Researcher: A loop tyrosine, lying against the antibody's heavy CDR3, marks this site on a periplasmic fimbrial chaperone from Salmonella enterica.

The target sequence: MDKTHPWQTKLTLTYQSDGVIFDNPTPFYLVISNAGSKENETASGFKNLLIAPREKVTSPIKGASLGSSPVVGYVDDYGGHRLLVFTCSGNTCKVNEEKTRDAEKKANK

The starting Fv: VH: QVQLVQSGSELKKPGASVKVSCKASEYALAGPAINWVKQAPGQGFEWMGWIKTDTGKPTYAQGFTGRFVFSLDTSVSTAYLQISSLKAEDTATYYCANSAALIIVYWGQGTTVTVSS VL: DVVMTQTPPSLPVNPGEPASISCRSSQSLLNSFGDNLLHWYLQKPGQSPQLLIYKASNQVSGVPDRFSGSGSGTDFTLKISWVEAEDVGVYFCSQTLKKPFTFGGGTKLEIK

Modelled complex:
């Protein structure tokens, strides 16, 4: 399988009172298949997102449902489901690449 | 927003060739693959195949393996469809379209090729 | 090839009323990850197709909530809970599970 470092790691989250902003700063479409507070959990009300290049989409889920280390699932170019593990600082979350690599190793077992 | 802008309509005689361009306006070919889709007058859509944007490797559907060539020029973010030895049955509107996660997402405006017999 | 059978081919509807379009595939469109690789498009008169629903039931951002998709395996439905004049055009399904990717024959939605 292609091991290209995925541009999807550039995804950021921002918690707001009316939902969570999924921000795609990349020149590519992102397909977000899941979001939760840990692996294999789905925040109540989450629905799959198709985020256009350089666009943001607000999901009406609560930031509290995602917590301080959310786990997001995305669909790669081959139709496979992959994971992103985030670390939050205040209301802003960025992908933690080391934790993401560790979570991917466990999921593939 | 991604834009795929195609070259203008073409009027051709049987036996000629045509080359349709598909330019991605702000992004390097706007995804991992560019699809080509044919829509003949009064007909549905027919997937012709795709070309992978990272390798330039084309895949052709059966029926499109002879006179049809997909190519890329990544220096100008442009994909091409060339049809040689044009026949009346090649009269159609041809679309380029990007893919994301095995979803055909955004379609160019279409290029109508008319082959007058 | 995966054959996509779409019904009805023509669908006259009064404004404000619901509409339902069926798409059936000759084989299951469920992949090994649990996704149904079935998508719905609208081609309005004189325009290129626009994606409405992907992977059977996922609505594209900006598409009105009155459009919904359902189904799994071989039988899929696009519903419009109330039709508006701007909804006229040809609706079609497509599958991207197996190459060649294939399309339904289309449903022409008309206001009557």

Modeller: Every structure and binding verdict here comes from computation, not experiment. Numbering is sequential along each chain. H: and L: mark the antibody's heavy and light chains, and unprefixed residues, like that tyrosine, Y29, are the target's. Each trial builds on the running best and is compared with it.

Researcher: Does L:N58->T, in CDR-L2, improve or worsen binding?

Modeller: It is predicted to worsen it greatly. Threonine rests against N48 just as asparagine does, so the contacts don't explain the drop.

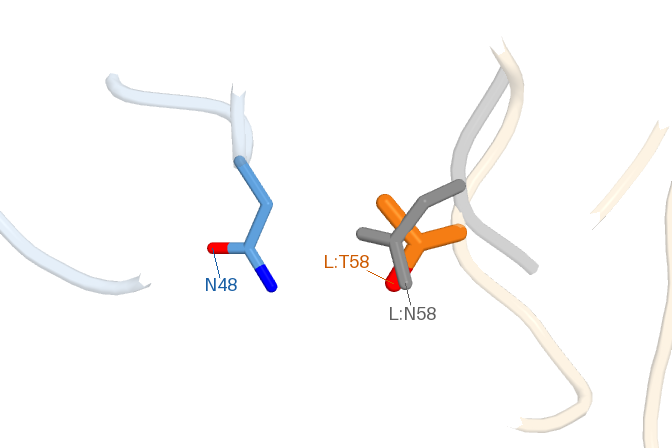
L:N58->T beside N48, with the old side chain gray, the new one orange and target residues blue. In every panel, a dashed line is a polar contact in that particular model; some don't hold up in repeat predictions, and the text doesn't count them.

Researcher: And L:N58->R: tighter, looser or the same?

Modeller: Much looser, by prediction, with no reliable placement of the antibody. Since a branched and a long, charged replacement both fail, asparagine's compact amide may particularly suit N48.

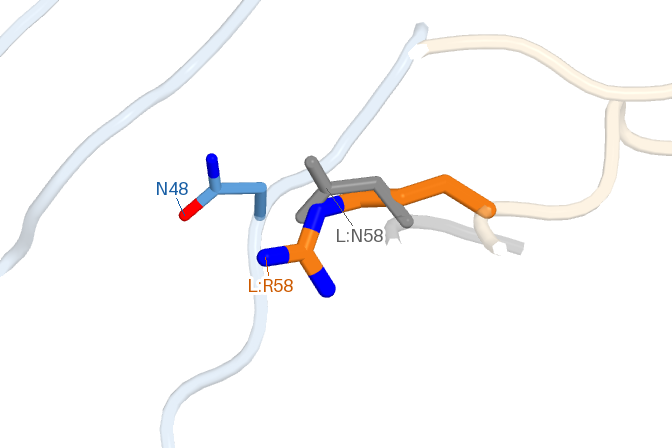
L:N58->R beside N48.

Researcher: After H:L102->Y/H:V105->T, does the antibody bind more or less avidly?

Modeller: Far less, the prediction suggests, and the binding mode becomes uncertain. These CDR-H3 residues originally lie against Y78 and G79, and against Y29, respectively. Added bulk or polarity could spoil that fit.

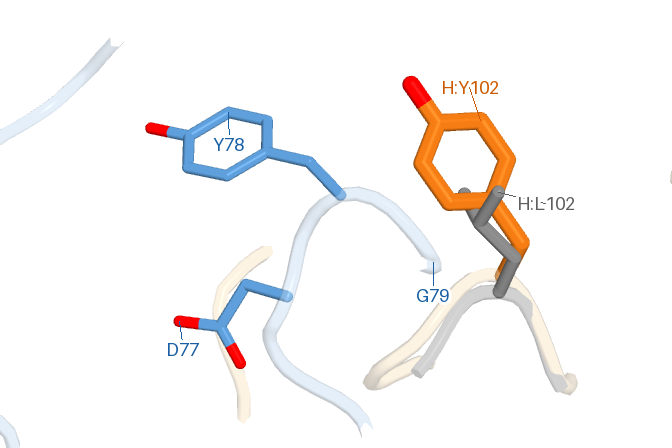
H:L102->Y, overlaid on the earlier pose, near D77, Y78 and G79.

Researcher: Does H:Y27->L/L:Y54->K make it stickier?

Modeller: No, it is modelled as far less sticky, in a different pose. In CDR-H1, leucine loses the tyrosine's contacts with P27 and R54. Framework L:Y54 packs against N48 and L50 and hydrogen-bonds along that stretch, whereas lysine bonds to Y78's backbone instead.

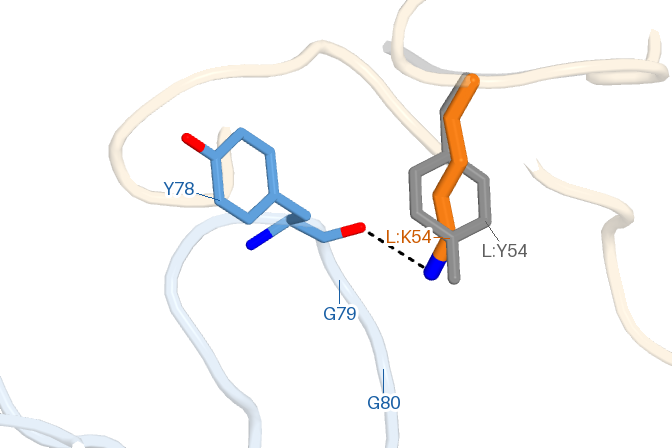
L:Y54->K near Y78, G79 and G80, with the old binder overlaid on the new pose.

Researcher: Does L:N31->F/L:V60->I help or hurt?

Modeller: It is predicted to hurt. Glancing contacts become closer packing, on G79 for the CDR-L1 phenylalanine and L50 for the CDR-L2 isoleucine, but L:F33 loses G79. The new ring may merely displace its neighbour.

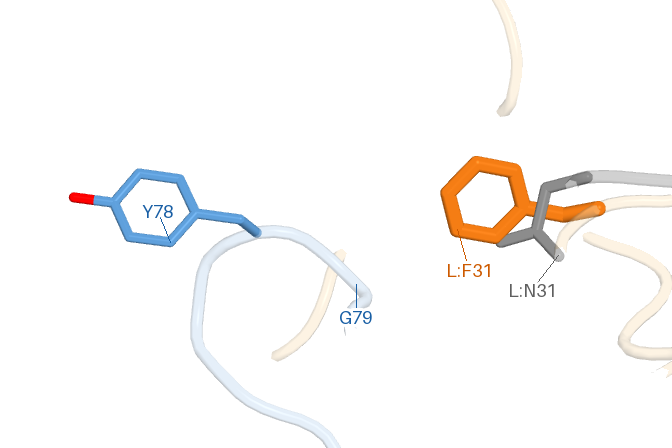
L:N31->F near Y78 and G79.

Researcher: Your verdict on H:L29->F/L:L37->Y?

Modeller: Tighter, as computed, so this becomes the running best. Neither leucine holds a steady target contact, nor does the new CDR-H1 phenylalanine, and the CDR-L1 tyrosine only grazes V75 and G79. H:A30 now meets Y29, while L:F33 leaves G79. The benefit may be indirect, through loop shape.

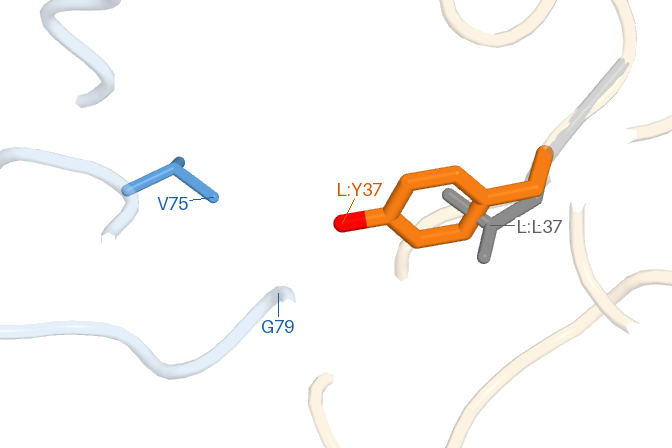
L:L37->Y near V75 and G79.

Researcher: More or less avid with L:N31->S/L:D35->T?

Modeller: Much less, by prediction. Serine loses a faint touch on G79, and threonine gives up aspartate's hydrogen bond from CDR-L1 to H81. New G79 contacts from H:L102 and L:Y37 apparently cannot compensate.

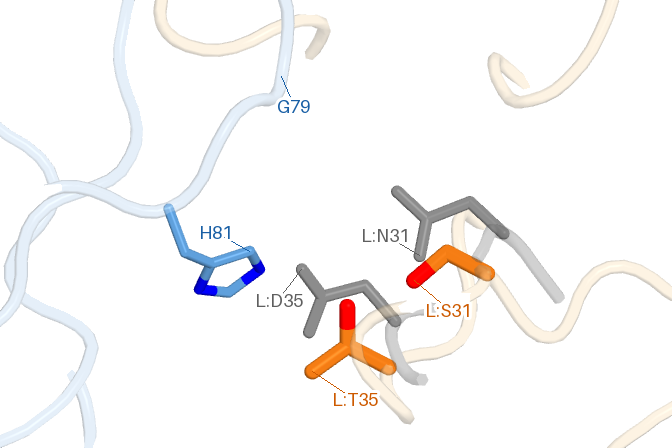
L:N31->S/L:D35->T near G79 and H81.

Researcher: Is it stickier with H:A30->F?

Modeller: Yes, it is predicted to be, and this is the new running best. Where alanine touches only Y29, phenylalanine packs against Y29 and P53, and its backbone hydrogen-bonds to Y29's. H:Y27 leaves P53 and R54, but H:E26 and H:A28 reach P27, and H:E26 forms a salt bridge with R54. The ring seems to fill a nonpolar surface and reseat CDR-H1.

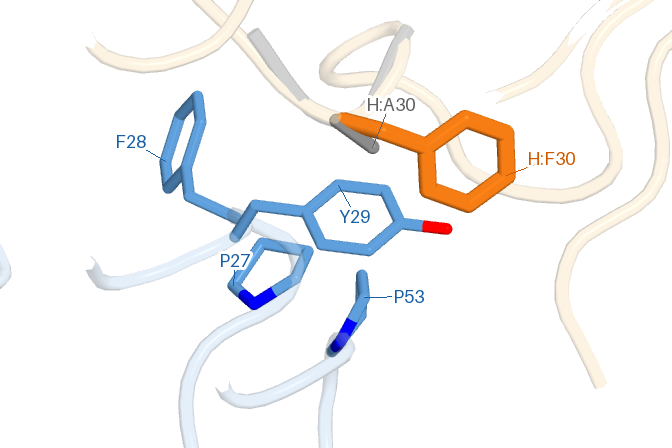
H:A30->F among P27, F28, Y29 and P53.

Researcher: Does H:A101->D/L:K55->L improve or worsen things?

Modeller: It worsens predicted binding sharply. In CDR-H3, aspartate keeps alanine's contacts with V31 and V75 and hydrogen-bonds to Q8 and D77, but brings negative charge near D77's own. The CDR-L2 leucine packs on N48, which lysine only brushes. The pose shifts and H:F30 loses Y29. Charge repulsion beside a hydrophobic patch is a plausible cause.

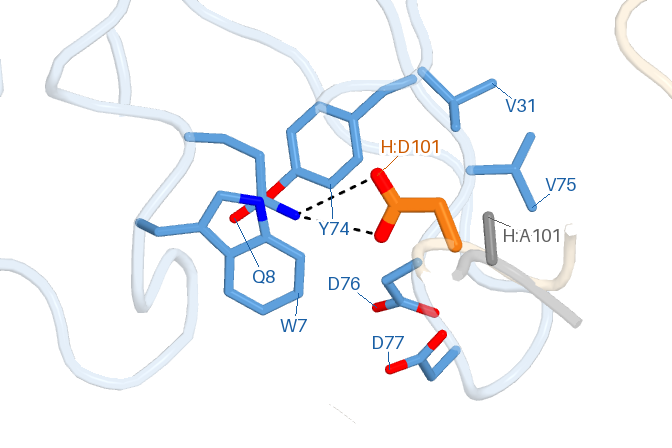
H:A101->D near Q8, V31, V75 and D77.

Researcher: Tighter, looser or the same for H:Y27->S/L:F33->Y?

Modeller: Tighter in the prediction, and both substitutions join the running best. Serine gives up P27, while the CDR-L1 tyrosine lies against G80 and H81 as phenylalanine does. The contacts don't account for the gain.

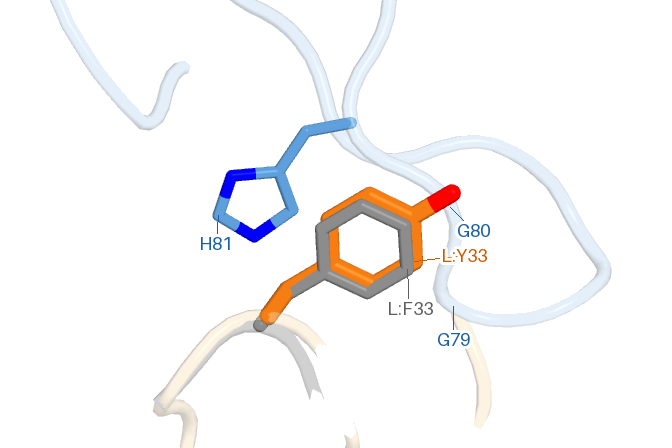
L:F33->Y near G79, G80 and H81.

Researcher: After L:Y54->S, is binding more or less avid?

Modeller: Far less, as modelled. Tyrosine packs against N48 and L50 and hydrogen-bonds to the backbone from N48 to L50, while serine scarcely reaches L50. L:Q59 and L:S61 gain backbone bonds to L50, but H:F30 loses Y29 and P53. This tyrosine appears to steady the whole interface.

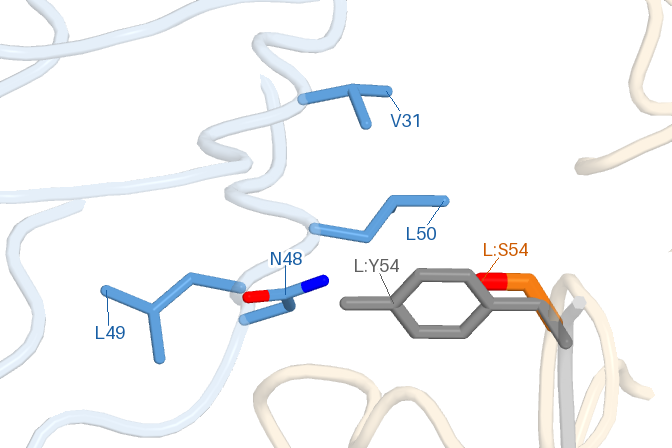
L:Y54->S near V31, N48, L49 and L50.

Researcher: Does H:L102->F/H:V105->Y make it stickier?

Modeller: No, predicted binding falls steeply, and no dependable pose emerges. Rings replace the aliphatic side chains against Y78 and Y29, where there may be too little room.

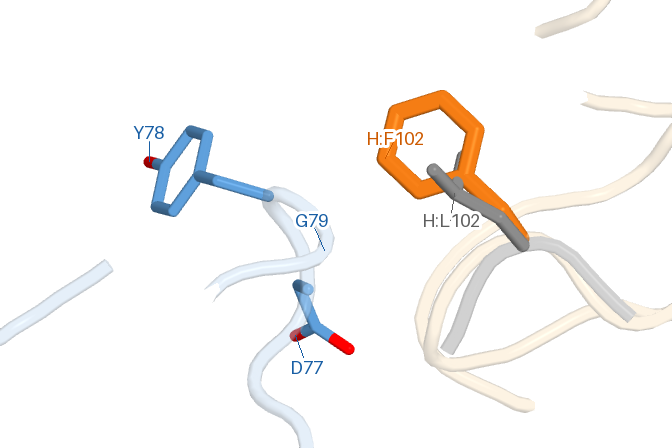
H:L102->F near D77, Y78 and G79.

Researcher: Does H:G31->L/L:D35->L improve or worsen binding?

Modeller: It is expected to worsen it greatly, leaving the docking unresolved. The CDR-H1 glycine just skims F28, so leucine could crowd it or restrict the loop. The other leucine cannot make aspartate's hydrogen bond to H81.

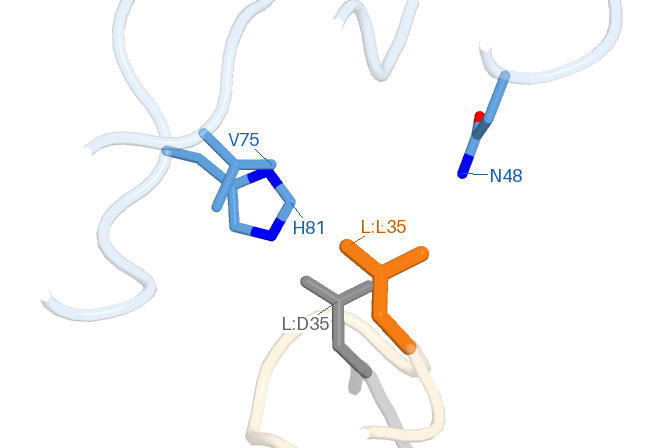
L:D35->L near N48, V75 and H81.

Researcher: What is the verdict on H:A101->T/L:Y33->S?

Modeller: Much looser by prediction, without a trustworthy pose. Threonine adds a polar branch where alanine fits against V31 and V75, and serine removes the ring covering G80 and H81. Either could be responsible.

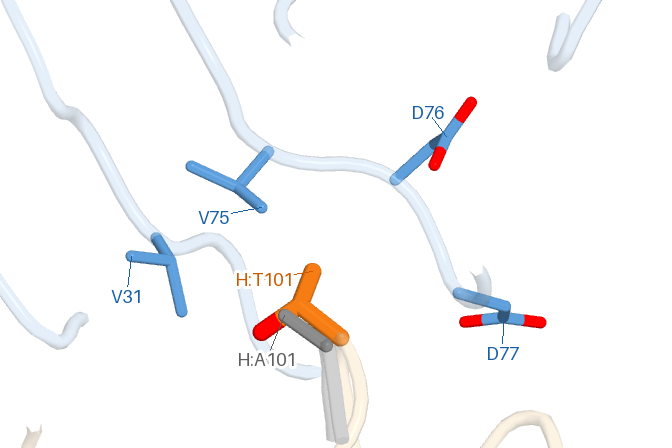
H:A101->T near V31, V75, D76 and D77.

Researcher: More or less avid after H:F30->Y/L:Y37->A?

Modeller: Apparently neither: predicted binding is about unchanged, and the running best stands. Tyrosine reproduces phenylalanine's packing on Y29 and P53 and its backbone bond, while alanine loses only faint contacts with V75 and G79. Unless the effects cancel, both positions tolerate these changes.

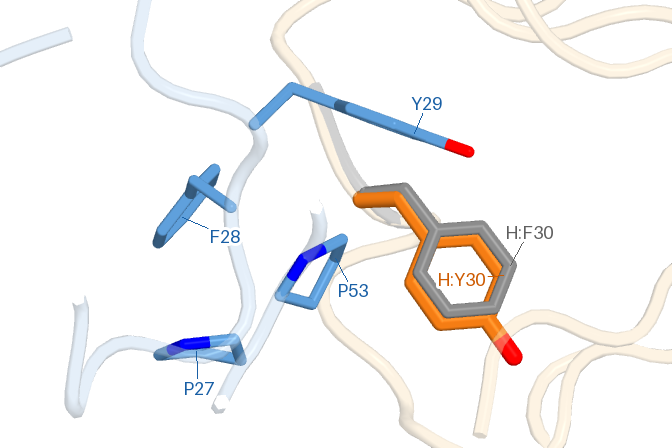
H:F30->Y among P27, F28, Y29 and P53.

Researcher: Is it stickier with H:E26->Y/H:L102->G?

Modeller: No, far less sticky in the prediction, with no settled arrangement. Tyrosine lacks the charge for the R54 salt bridge, and glycine has no side chain to offer Y78.

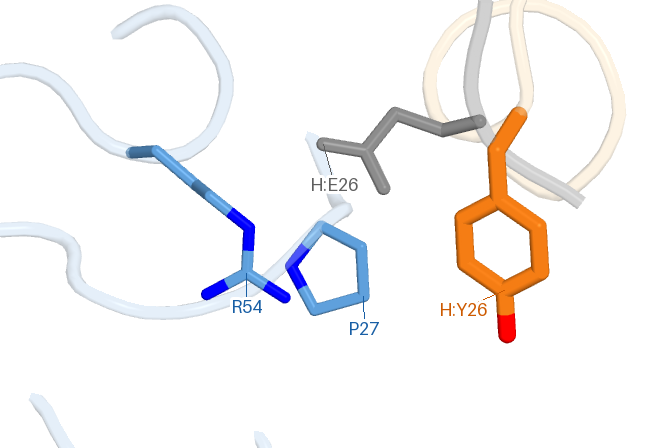
H:E26->Y near P27 and R54.

Researcher: Does H:F30->W/H:G31->E improve or worsen binding?

Modeller: It is predicted to worsen it markedly. Tryptophan keeps none of phenylalanine's contacts, although glutamate packs against F28 more closely than glycine. H:F29 reaches Y29, but H:V2 and H:N98 lose it. The larger ring may not fit, or the loop may need its glycine.

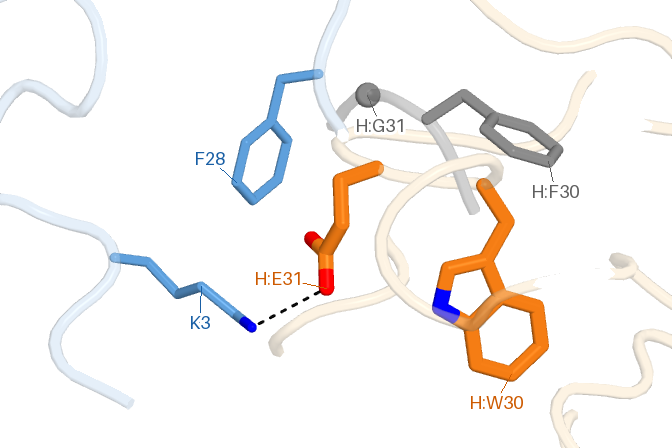
H:F30->W/H:G31->E near K3 and F28, with the old binder overlaid on the new pose.

Researcher: Which design is best overall?

Modeller: The one carrying H:Y27->S/H:L29->F/H:A30->F/L:F33->Y/L:L37->Y. It is predicted to bind far better than the start, with a confidently modelled interface.

Its sequence: VH: QVQLVQSGSELKKPGASVKVSCKASESAFFGPAINWVKQAPGQGFEWMGWIKTDTGKPTYAQGFTGRFVFSLDTSVSTAYLQISSLKAEDTATYYCANSAALIIVYWGQGTTVTVSS VL: DVVMTQTPPSLPVNPGEPASISCRSSQSLLNSYGDNYLHWYLQKPGQSPQLLIYKASNQVSGVPDRFSGSGSGTDFTLKISWVEAEDVGVYFCSQTLKKPFTFGGGTKLEIK

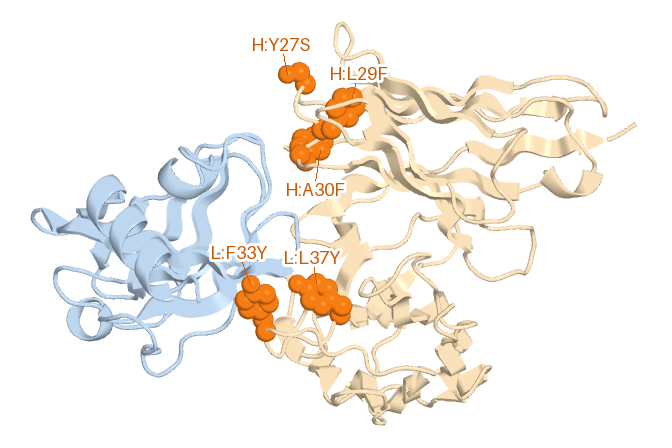
The final complex, target pale blue and binder pale orange, with side chains that differ from the start as orange spheres.

Researcher: So what does this target want from a binder?

Modeller: The predictions favor surrounding Y29 with H:V2, H:N98, H:A100, H:V105 and a phenylalanine, or probably tyrosine, at H:30 that also reaches P53. They favor tyrosine at L:54 along N48 to L50, and asparagine at L:58. Evidence from paired substitutions is less certain, but supports alanine at H:101 against V31 and V75, leucine at H:102 against Y78, a ring at L:33 over G80 and H81, and acidic side chains at H:26 for R54 and L:35 for H81. They argue against negative charge near D77, extra bulk at these CDR-H3 contacts, replacing the glycine at H:31, and trading established contacts for new ones.